Engineer: The target is UPF0102 protein HXK82_05035 from a Lachnospiraceae bacterium.

Target sequence: MLNKRTVGTNGEERALSFLQDHNVRILDQNYRNRCGEIDLILKDQSYLVFLEVKYRKNSCLGAPQEAVTLRKQKTICLVADIYLLSHHVHPDTPIRFDVLALWASASGAYRFEWIKNAFPYRR

Starting minibinder: SEYEGLSFEEKLAIVMEVKRRIYEIYDRLKKLLKSGEIKSTKKTRELLKELYETAKKGLRYALKLLDGEIDFEEYFKVLDEAEAILKEAESQ

Here is the predicted structure of the unmutated complex.
């Protein structure tokens, strides 16, 4: 029997497995700079995507406390700006900020909701 | 100078705007050459290559600015360089 906590499994590993089944290219994981961190950076078709992983209690759209706060949105955007600068990303590249929500179903299997364009680019 | 006292976020916003402007200048010269509005010669192709290198320099200088290694006066020279290259190409 696997011990979920002691096996090192976490929400980000589950999110990666889910996303890899959806034809995306993972560019970075746990990207950090002086402004903060972003859980995942990926390409989805033409979009450069900055993605936050969030745990939920259930399948409902998240309760307010599960949403990415305005402060966190601003932080993610600042971290993204430095990423764009240091990786020489062309200004016309379409940018998106996503949330991947996950929860355990009643059966114990994990479920996912990928919320594309979860918040705007805050400049 | 007028840039003393800017927060990091304010400096980053300026840097992102300068980056956009330099890339717009580069894309404009590319379009002028492709359309034939500027004659494609060895000189004008060399100016386009120089402009690309200036855009890359701008990204390096932006990081130096944010790290405090250079000031805005030195940083803005890269934008001036990009504008001068476009003007030179347009005069052909």
């Amino acid at each position: 029997m696997l011990n979920k906590r002691t096996v090192g499994t976490n929400g980000e590993e589950r999110a990666l497995s889910f996303l890899q089944d959806h034809n995306v290219r993972i560019l970075d994981q746990n990207y950090r700079n002086r402004c903060g961190e972003i859980d995942l950076i990926l390409k989805d078709q033409s979009y450069l995507v900055f993605l936050e992983v969030k745990y939920r209690k259930n399948s409902c759209l998240g309760a307010p406390q599960e949403a990415v706060t305005l402060r966190k949105q601003k932080t993610i955007c600042l971290v993204a700006d430095i990423y764009l600068l240091s990786h020489h990303v062309h200004p016309d590249t379409p940018i998106r900020f996503d949330v991947l929500a996950l929860w355990a179903s009643a059966s114990g299997a994990y479920r996912f909701e990928w919320i594309k364009n979860a918040f705007p680019y805050r400049r | 100078s007028e840039y003393e006292g800017l927060s990091f976020e304010e400096k980053l916003a300026i840097v992102m705007e300068v980056k956009r402007r330099i890339y717009e200048i580069y894309d404009r010269l590319k379009k002028l050459l492709k359309s034939g509005e500027i004659k494609s010669t060895k000189k004008t192709r060399e100016l386009l290559k120089e402009l690309y290198e200036t855009a890359k320099k701008g990204l390096r200088y932006a990081l130096k600015l944010l790290d405090g290694e250079i000031d805005f006066e030195e940083y803005f020279k890269v934008l001036d360089e990009a504008e001068a290259i476009l003007k030179e190409a347009e005069s052909q």

Analyst: All structures and binding changes here are computed predictions, not experimental observations.

Engineer: The first variant is M16Y+A62E. Binder Met16 in helix 1 touches target Asp81 and Leu85, and binder Ala62 in helix 2 meets that same leucine.

Analyst: The pair is predicted to destabilize the complex greatly, leaving no reliable binding arrangement. Added bulk and charge may crowd target Leu85, though neither change is isolated.

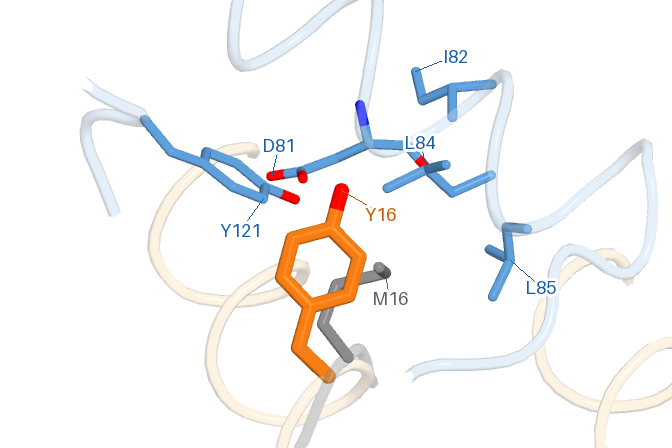
M16Y overlaid on the earlier pose, with the old side chain gray, the new one orange, and target residues, including Asp81 and Leu85, blue. These views use one predicted model apiece and draw its polar contacts as dashes; the text goes by what most predictions agree on, which may be fewer bonds.

Engineer: What about F8W+M16L? Binder Phe8, also in helix 1, lies against target Arg34, Cys35 and Ile82.

Analyst: Destabilization is predicted. Both replacements keep their partners, but binder Leu63 loses target Ser86, so the new shapes may fit less snugly.

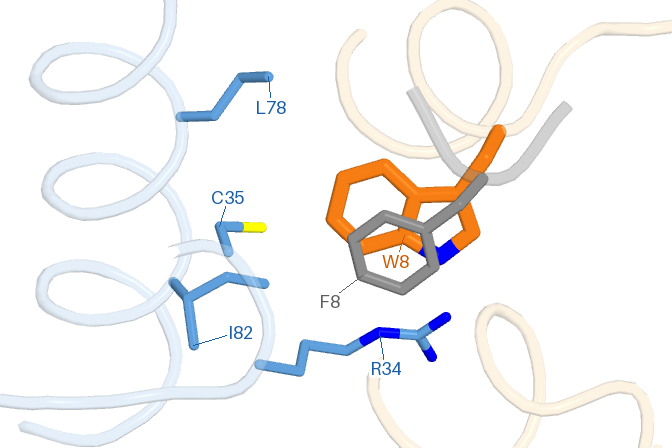
F8W beside target Arg34, Cys35 and Ile82.

Engineer: M16G+L66M removes the methionine side chain and replaces binder Leu66, whose backbone hydrogen-bonds to target Arg34.

Analyst: The complex is predicted to be much less stable, with no dependable pose. Methionine could still offer that backbone bond, so I suspect the glycine, which leaves a gap and tends to weaken helices.

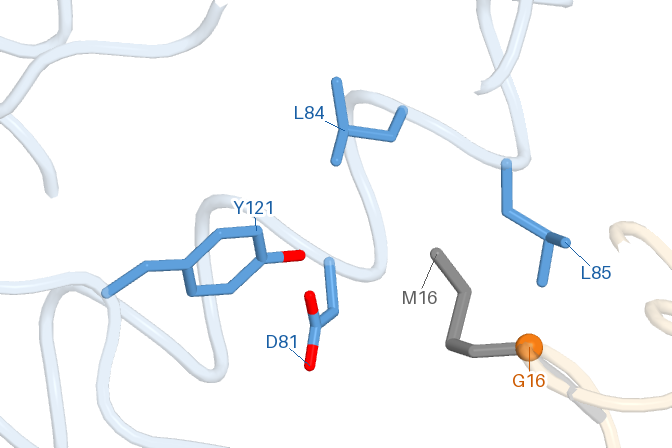
M16G overlaid on the earlier pose, near target Asp81 and Leu85.

Engineer: And I38V, in a binder loop with no lasting target contact?

Analyst: Predicted stability is about the same. Binder Leu12 picks up target Leu78, but the valine stays off the interface. The starting design remains the baseline.

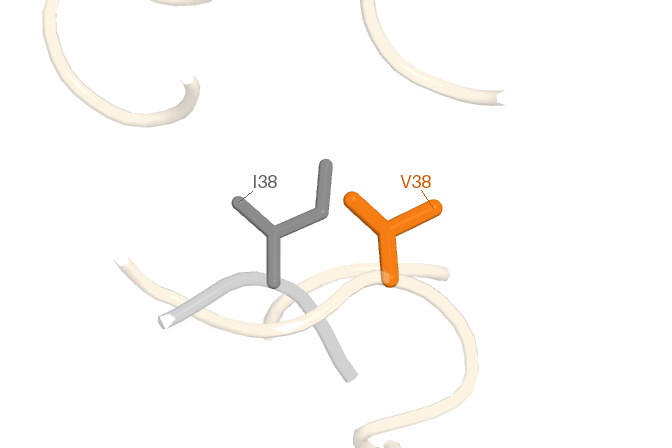
I38V, with no target residue close enough to draw.

Engineer: L12R replaces a helix 1 leucine resting against target Asp81 and Ile82.

Analyst: This is predicted to destabilize the complex severely, and no credible pose emerges. Despite the nearby aspartate, the site probably cannot house a long, charged side chain.

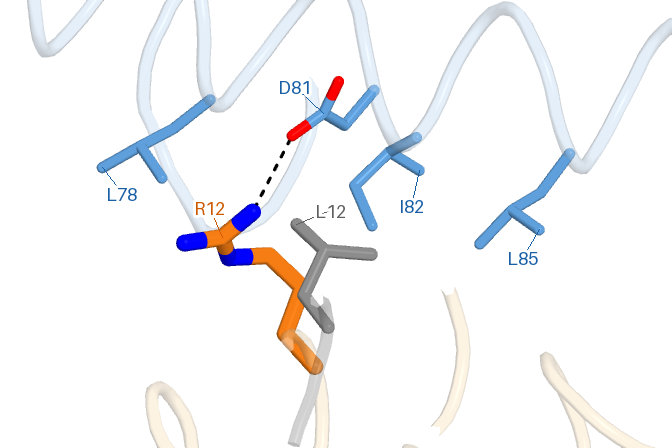
L12R with target Leu78, Asp81, Ile82 and Leu85.

Engineer: Y23F+L66A alters binder Tyr23, which meets target His90 and Pro91, and the leucine bonded to target Arg34.

Analyst: Strong destabilization is predicted, with no trustworthy placement. The tyrosine hydroxyl or the leucine's bulk may matter, but the earlier contacts don't explain so large an effect.

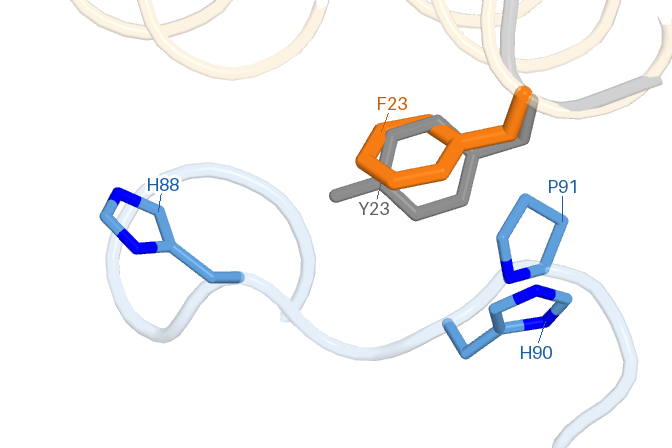
Y23F overlaid on the earlier pose, near target His90 and Pro91.

Engineer: How does D27S fare? Binder Asp27 in helix 1 sits near target Asp92.

Analyst: It is predicted to stabilize the complex greatly and becomes the baseline. The serine has no persistent partner, and binder Val15 loses target Leu85, so the gain likely comes from removing repulsion between two negative charges.

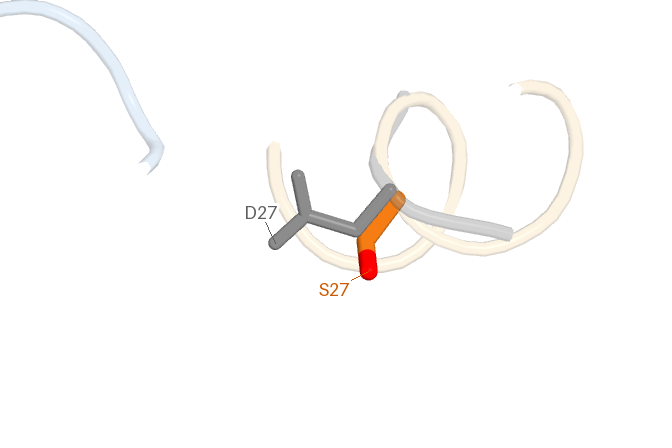
D27S, with the old binder overlaid on the new pose and no target residue close enough to draw.

Engineer: On that baseline, L12V+L63W shortens the leucine beside target Asp81 and Ile82 and enlarges binder Leu63, which meets target Leu85 and Ser86 from helix 2.

Analyst: Together they are predicted to destabilize the complex. The valine touches target Leu78 and Ile82, while the tryptophan touches target Ile82 and Leu85 and hydrogen-bonds to the latter's backbone. Binder Ala62 loses that leucine, suggesting the new contacts cost some existing fit.

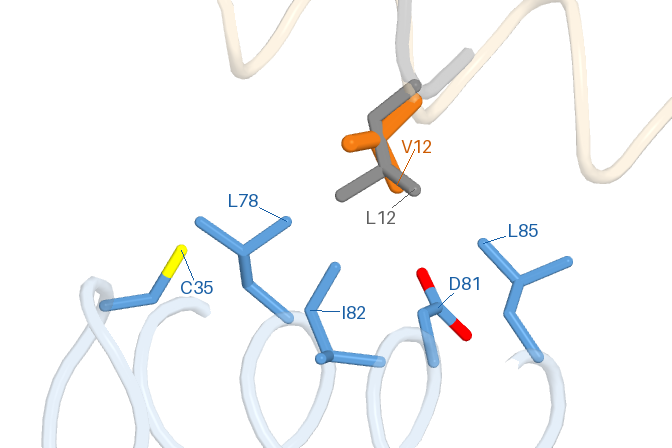
L12V among target Leu78, Asp81 and Ile82.

Engineer: What does M16S do alone, where the methionine covers target Asp81 and Leu85?

Analyst: The prediction is a far less stable complex. The binder sits differently, its serine only grazing target Lys74. A small polar group apparently cannot replace methionine's long, flexible, nonpolar chain.

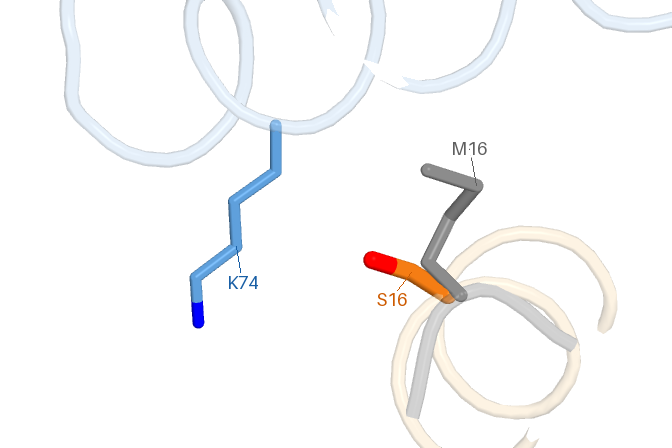
M16S near target Lys74, with the old binder overlaid on the new pose.

Engineer: D67Q neutralizes binder Asp67 in helix 2, which forms a salt bridge with target Arg34.

Analyst: Predicted stability holds level, and the change is not kept. Glutamine finds no regular partner. The bridge may be worth little, as is common when water competes for both charges.

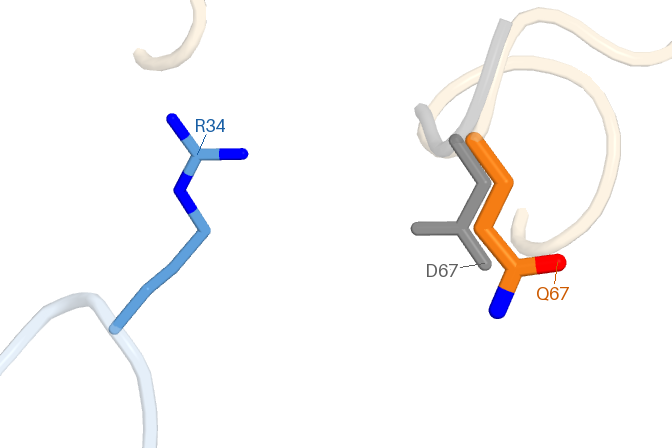
D67Q beside target Arg34.

Engineer: F8A+A62L removes the ring against target Arg34, Cys35 and Ile82, and enlarges the alanine against target Leu85.

Analyst: That is predicted to destabilize the complex. In a shifted pose, binder Ala8 loses touch with the target, and binder Leu62 merely brushes target Cys35 and Leu78. The missing ring, crowding by leucine, or both could be responsible.

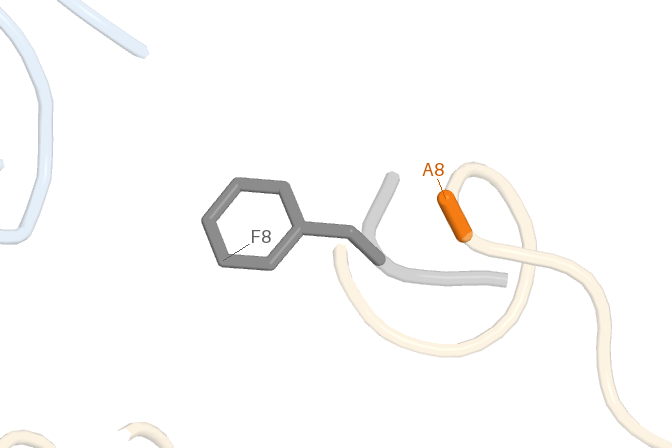
F8A, with the old binder overlaid on the new pose and no target residue close enough to draw.

Engineer: F8D+L63F swaps that ring for an acid and puts phenylalanine where leucine meets target Leu85 and Ser86.

Analyst: A large loss of stability is predicted, and the binder cannot be placed with confidence. A charge probably suits the ring's largely nonpolar site poorly, though the second change may contribute.

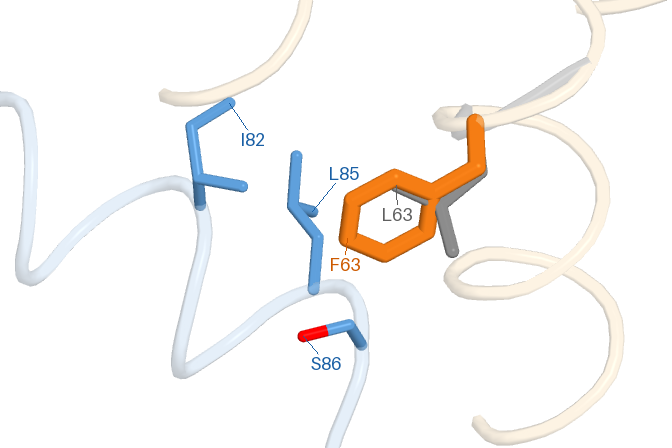
L63F overlaid on the earlier pose, near target Ile82, Leu85 and Ser86.

Engineer: And L59Q? In the baseline, binder Leu59 in helix 2 leans on target Leu85.

Analyst: It is predicted neither to stabilize nor to destabilize the complex, so leucine stays. Glutamine hydrogen-bonds to the backbone of target Leu84, and binder Tyr23 to target Asp92, perhaps offsetting the lost nonpolar contact.

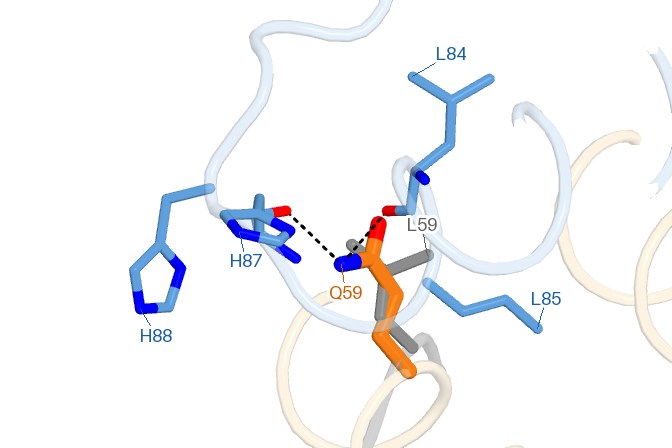
L59Q with target Leu84, Leu85 and His88.

Engineer: F8D+Y26L again replaces the ring beside target Arg34, along with binder Tyr26 in helix 1, which rests on target Pro91.

Analyst: This pair is predicted to destabilize the complex sharply. The binder repositions, with the aspartate hardly reaching target Arg34 and the leucine holding no contact. Losing aromatic surface at both ends of the helix is a plausible cause.

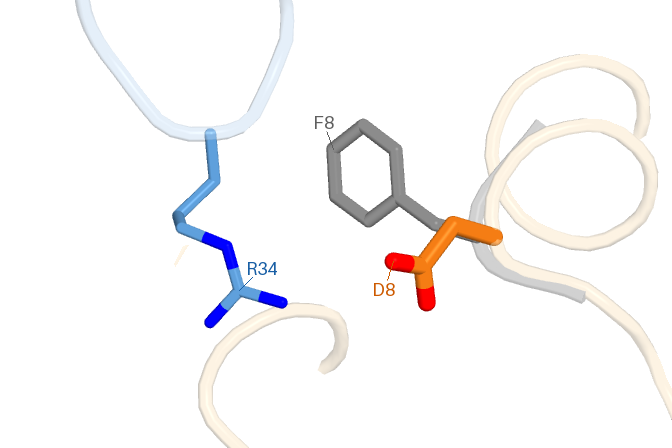
F8D near target Arg34, with the old binder overlaid on the new pose.

Engineer: What about Y26S alone, taking that ring away from target Pro91?

Analyst: Predicted stability falls. Serine doesn't engage the target, and binder Leu59 and Ala62 lose target Leu85, although binder Val15 regains it and binder Tyr23 bonds to target Asp92. The ring against proline may help seat both helices.

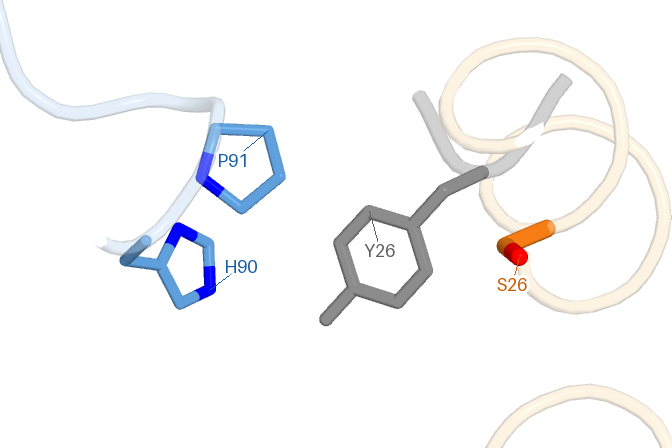
Y26S with target His90 and Pro91.

Engineer: L59D+E90K replaces the leucine on target Leu85 and binder Glu90, a helix 3 residue without a regular target partner.

Analyst: The pair is predicted to stabilize the complex, and both join the baseline. Binder Asp59 touches target Leu85 and hydrogen-bonds to target His88. Binder Met16 gains target Leu84, and binder Lys19 meets target Pro91 and bonds to the backbone of target Val89, while binder Phe8 and Leu12 lose target Ile82. The histidine bond may explain the gain, but binder Lys90, though out of contact, could help through overall charge.

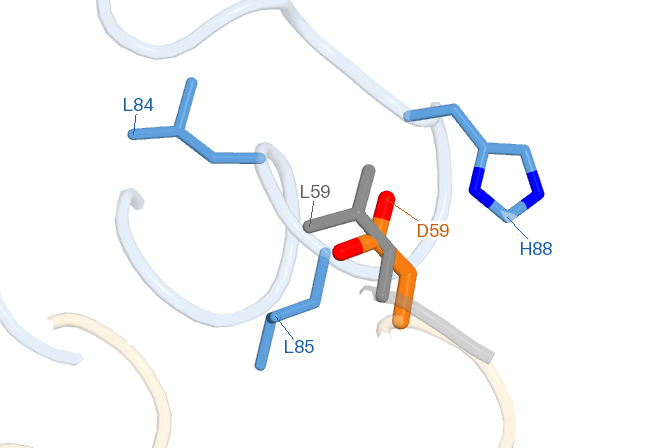
L59D with target Leu84, Leu85 and His88.

Engineer: D59Y then puts a ring in place of the aspartate bonded to target His88.

Analyst: Heavy destabilization is predicted. Tyrosine still touches the histidine but bonds to the backbone of target Val89 instead. Binder Lys19 loses target Val89 and Pro91, and binder Ser27 loses the bond it has to target His90 in the baseline. The larger side chain seems to disrupt this polar network.

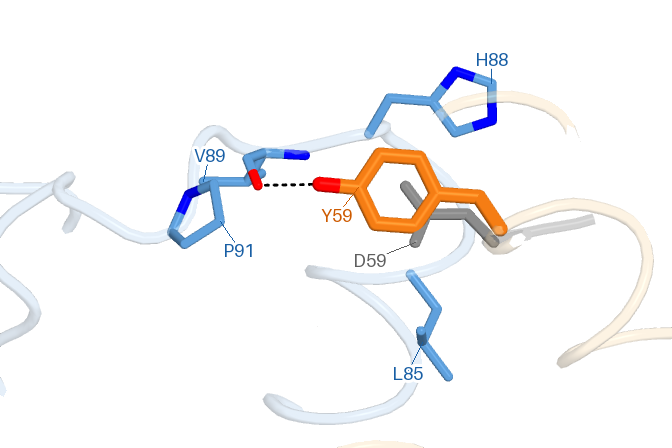
D59Y among target Leu85, His88, Val89 and Pro91.

Engineer: And R60T+L63I, in helix 2? Binder Arg60 skims target His88, while binder Leu63 now contacts target Ile82, Leu85 and Ser86.

Analyst: Predicted stability is essentially unchanged, and the baseline stands. Threonine also skims the histidine, and isoleucine keeps only target Leu85, possibly the contact that matters most there.

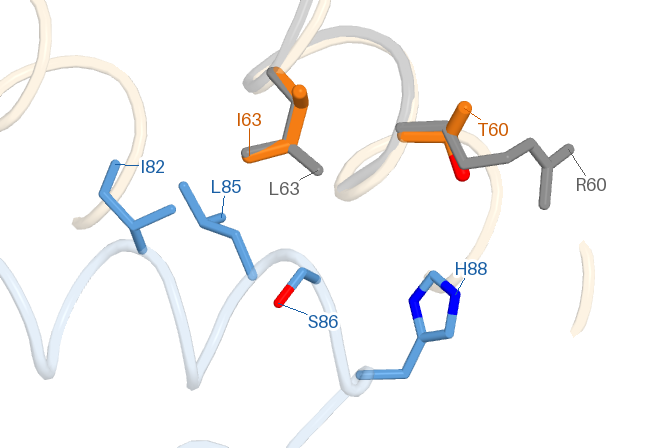
L63I and R60T with target Ile82, Leu85, Ser86 and His88.

Engineer: Which design comes out best overall?

Analyst: The one carrying D27S+L59D+E90K, predicted to form a far more stable complex than the starting design: SEYEGLSFEEKLAIVMEVKRRIYEIYSRLKKLLKSGEIKSTKKTRELLKELYETAKKGDRYALKLLDGEIDFEEYFKVLDEAEAILKEAKSQ

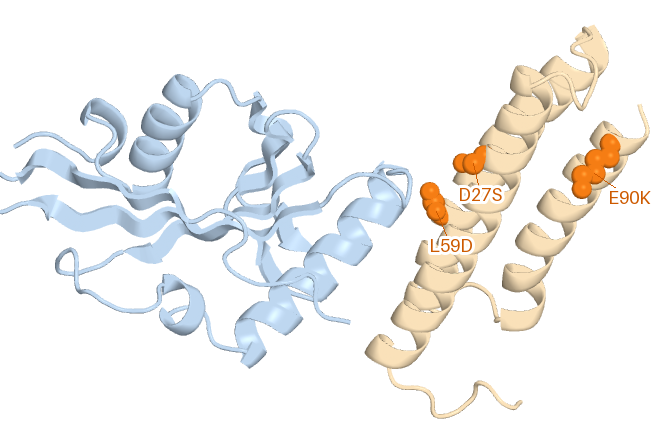
The whole final complex, with the target pale blue, the binder pale orange, and the side chains of D27S, L59D and E90K as orange spheres.

Engineer: What does this target want from a binder?

Analyst: The predictions favor closely fitting nonpolar side chains on the target helix from Leu78 to Ser86, supplied by binder Leu12, Met16, Ala62 and Leu63. Aromatic rings flank them, with binder Phe8 against target Arg34 and Cys35, and binder Tyr23 and Tyr26 toward target Pro91. Along the target loop from His88 to His90, they favor hydrogen bonds from binder Lys19, Ser27 and Asp59, whereas the salt bridge from binder Asp67 looks dispensable.

They disfavor an acid at binder position 27 near target Asp92, arginine at 12, serine at 16 or 26, and tyrosine at 59. Replacing binder Phe8 or enlarging binder Ala62 also looks risky, though that evidence comes only from paired changes.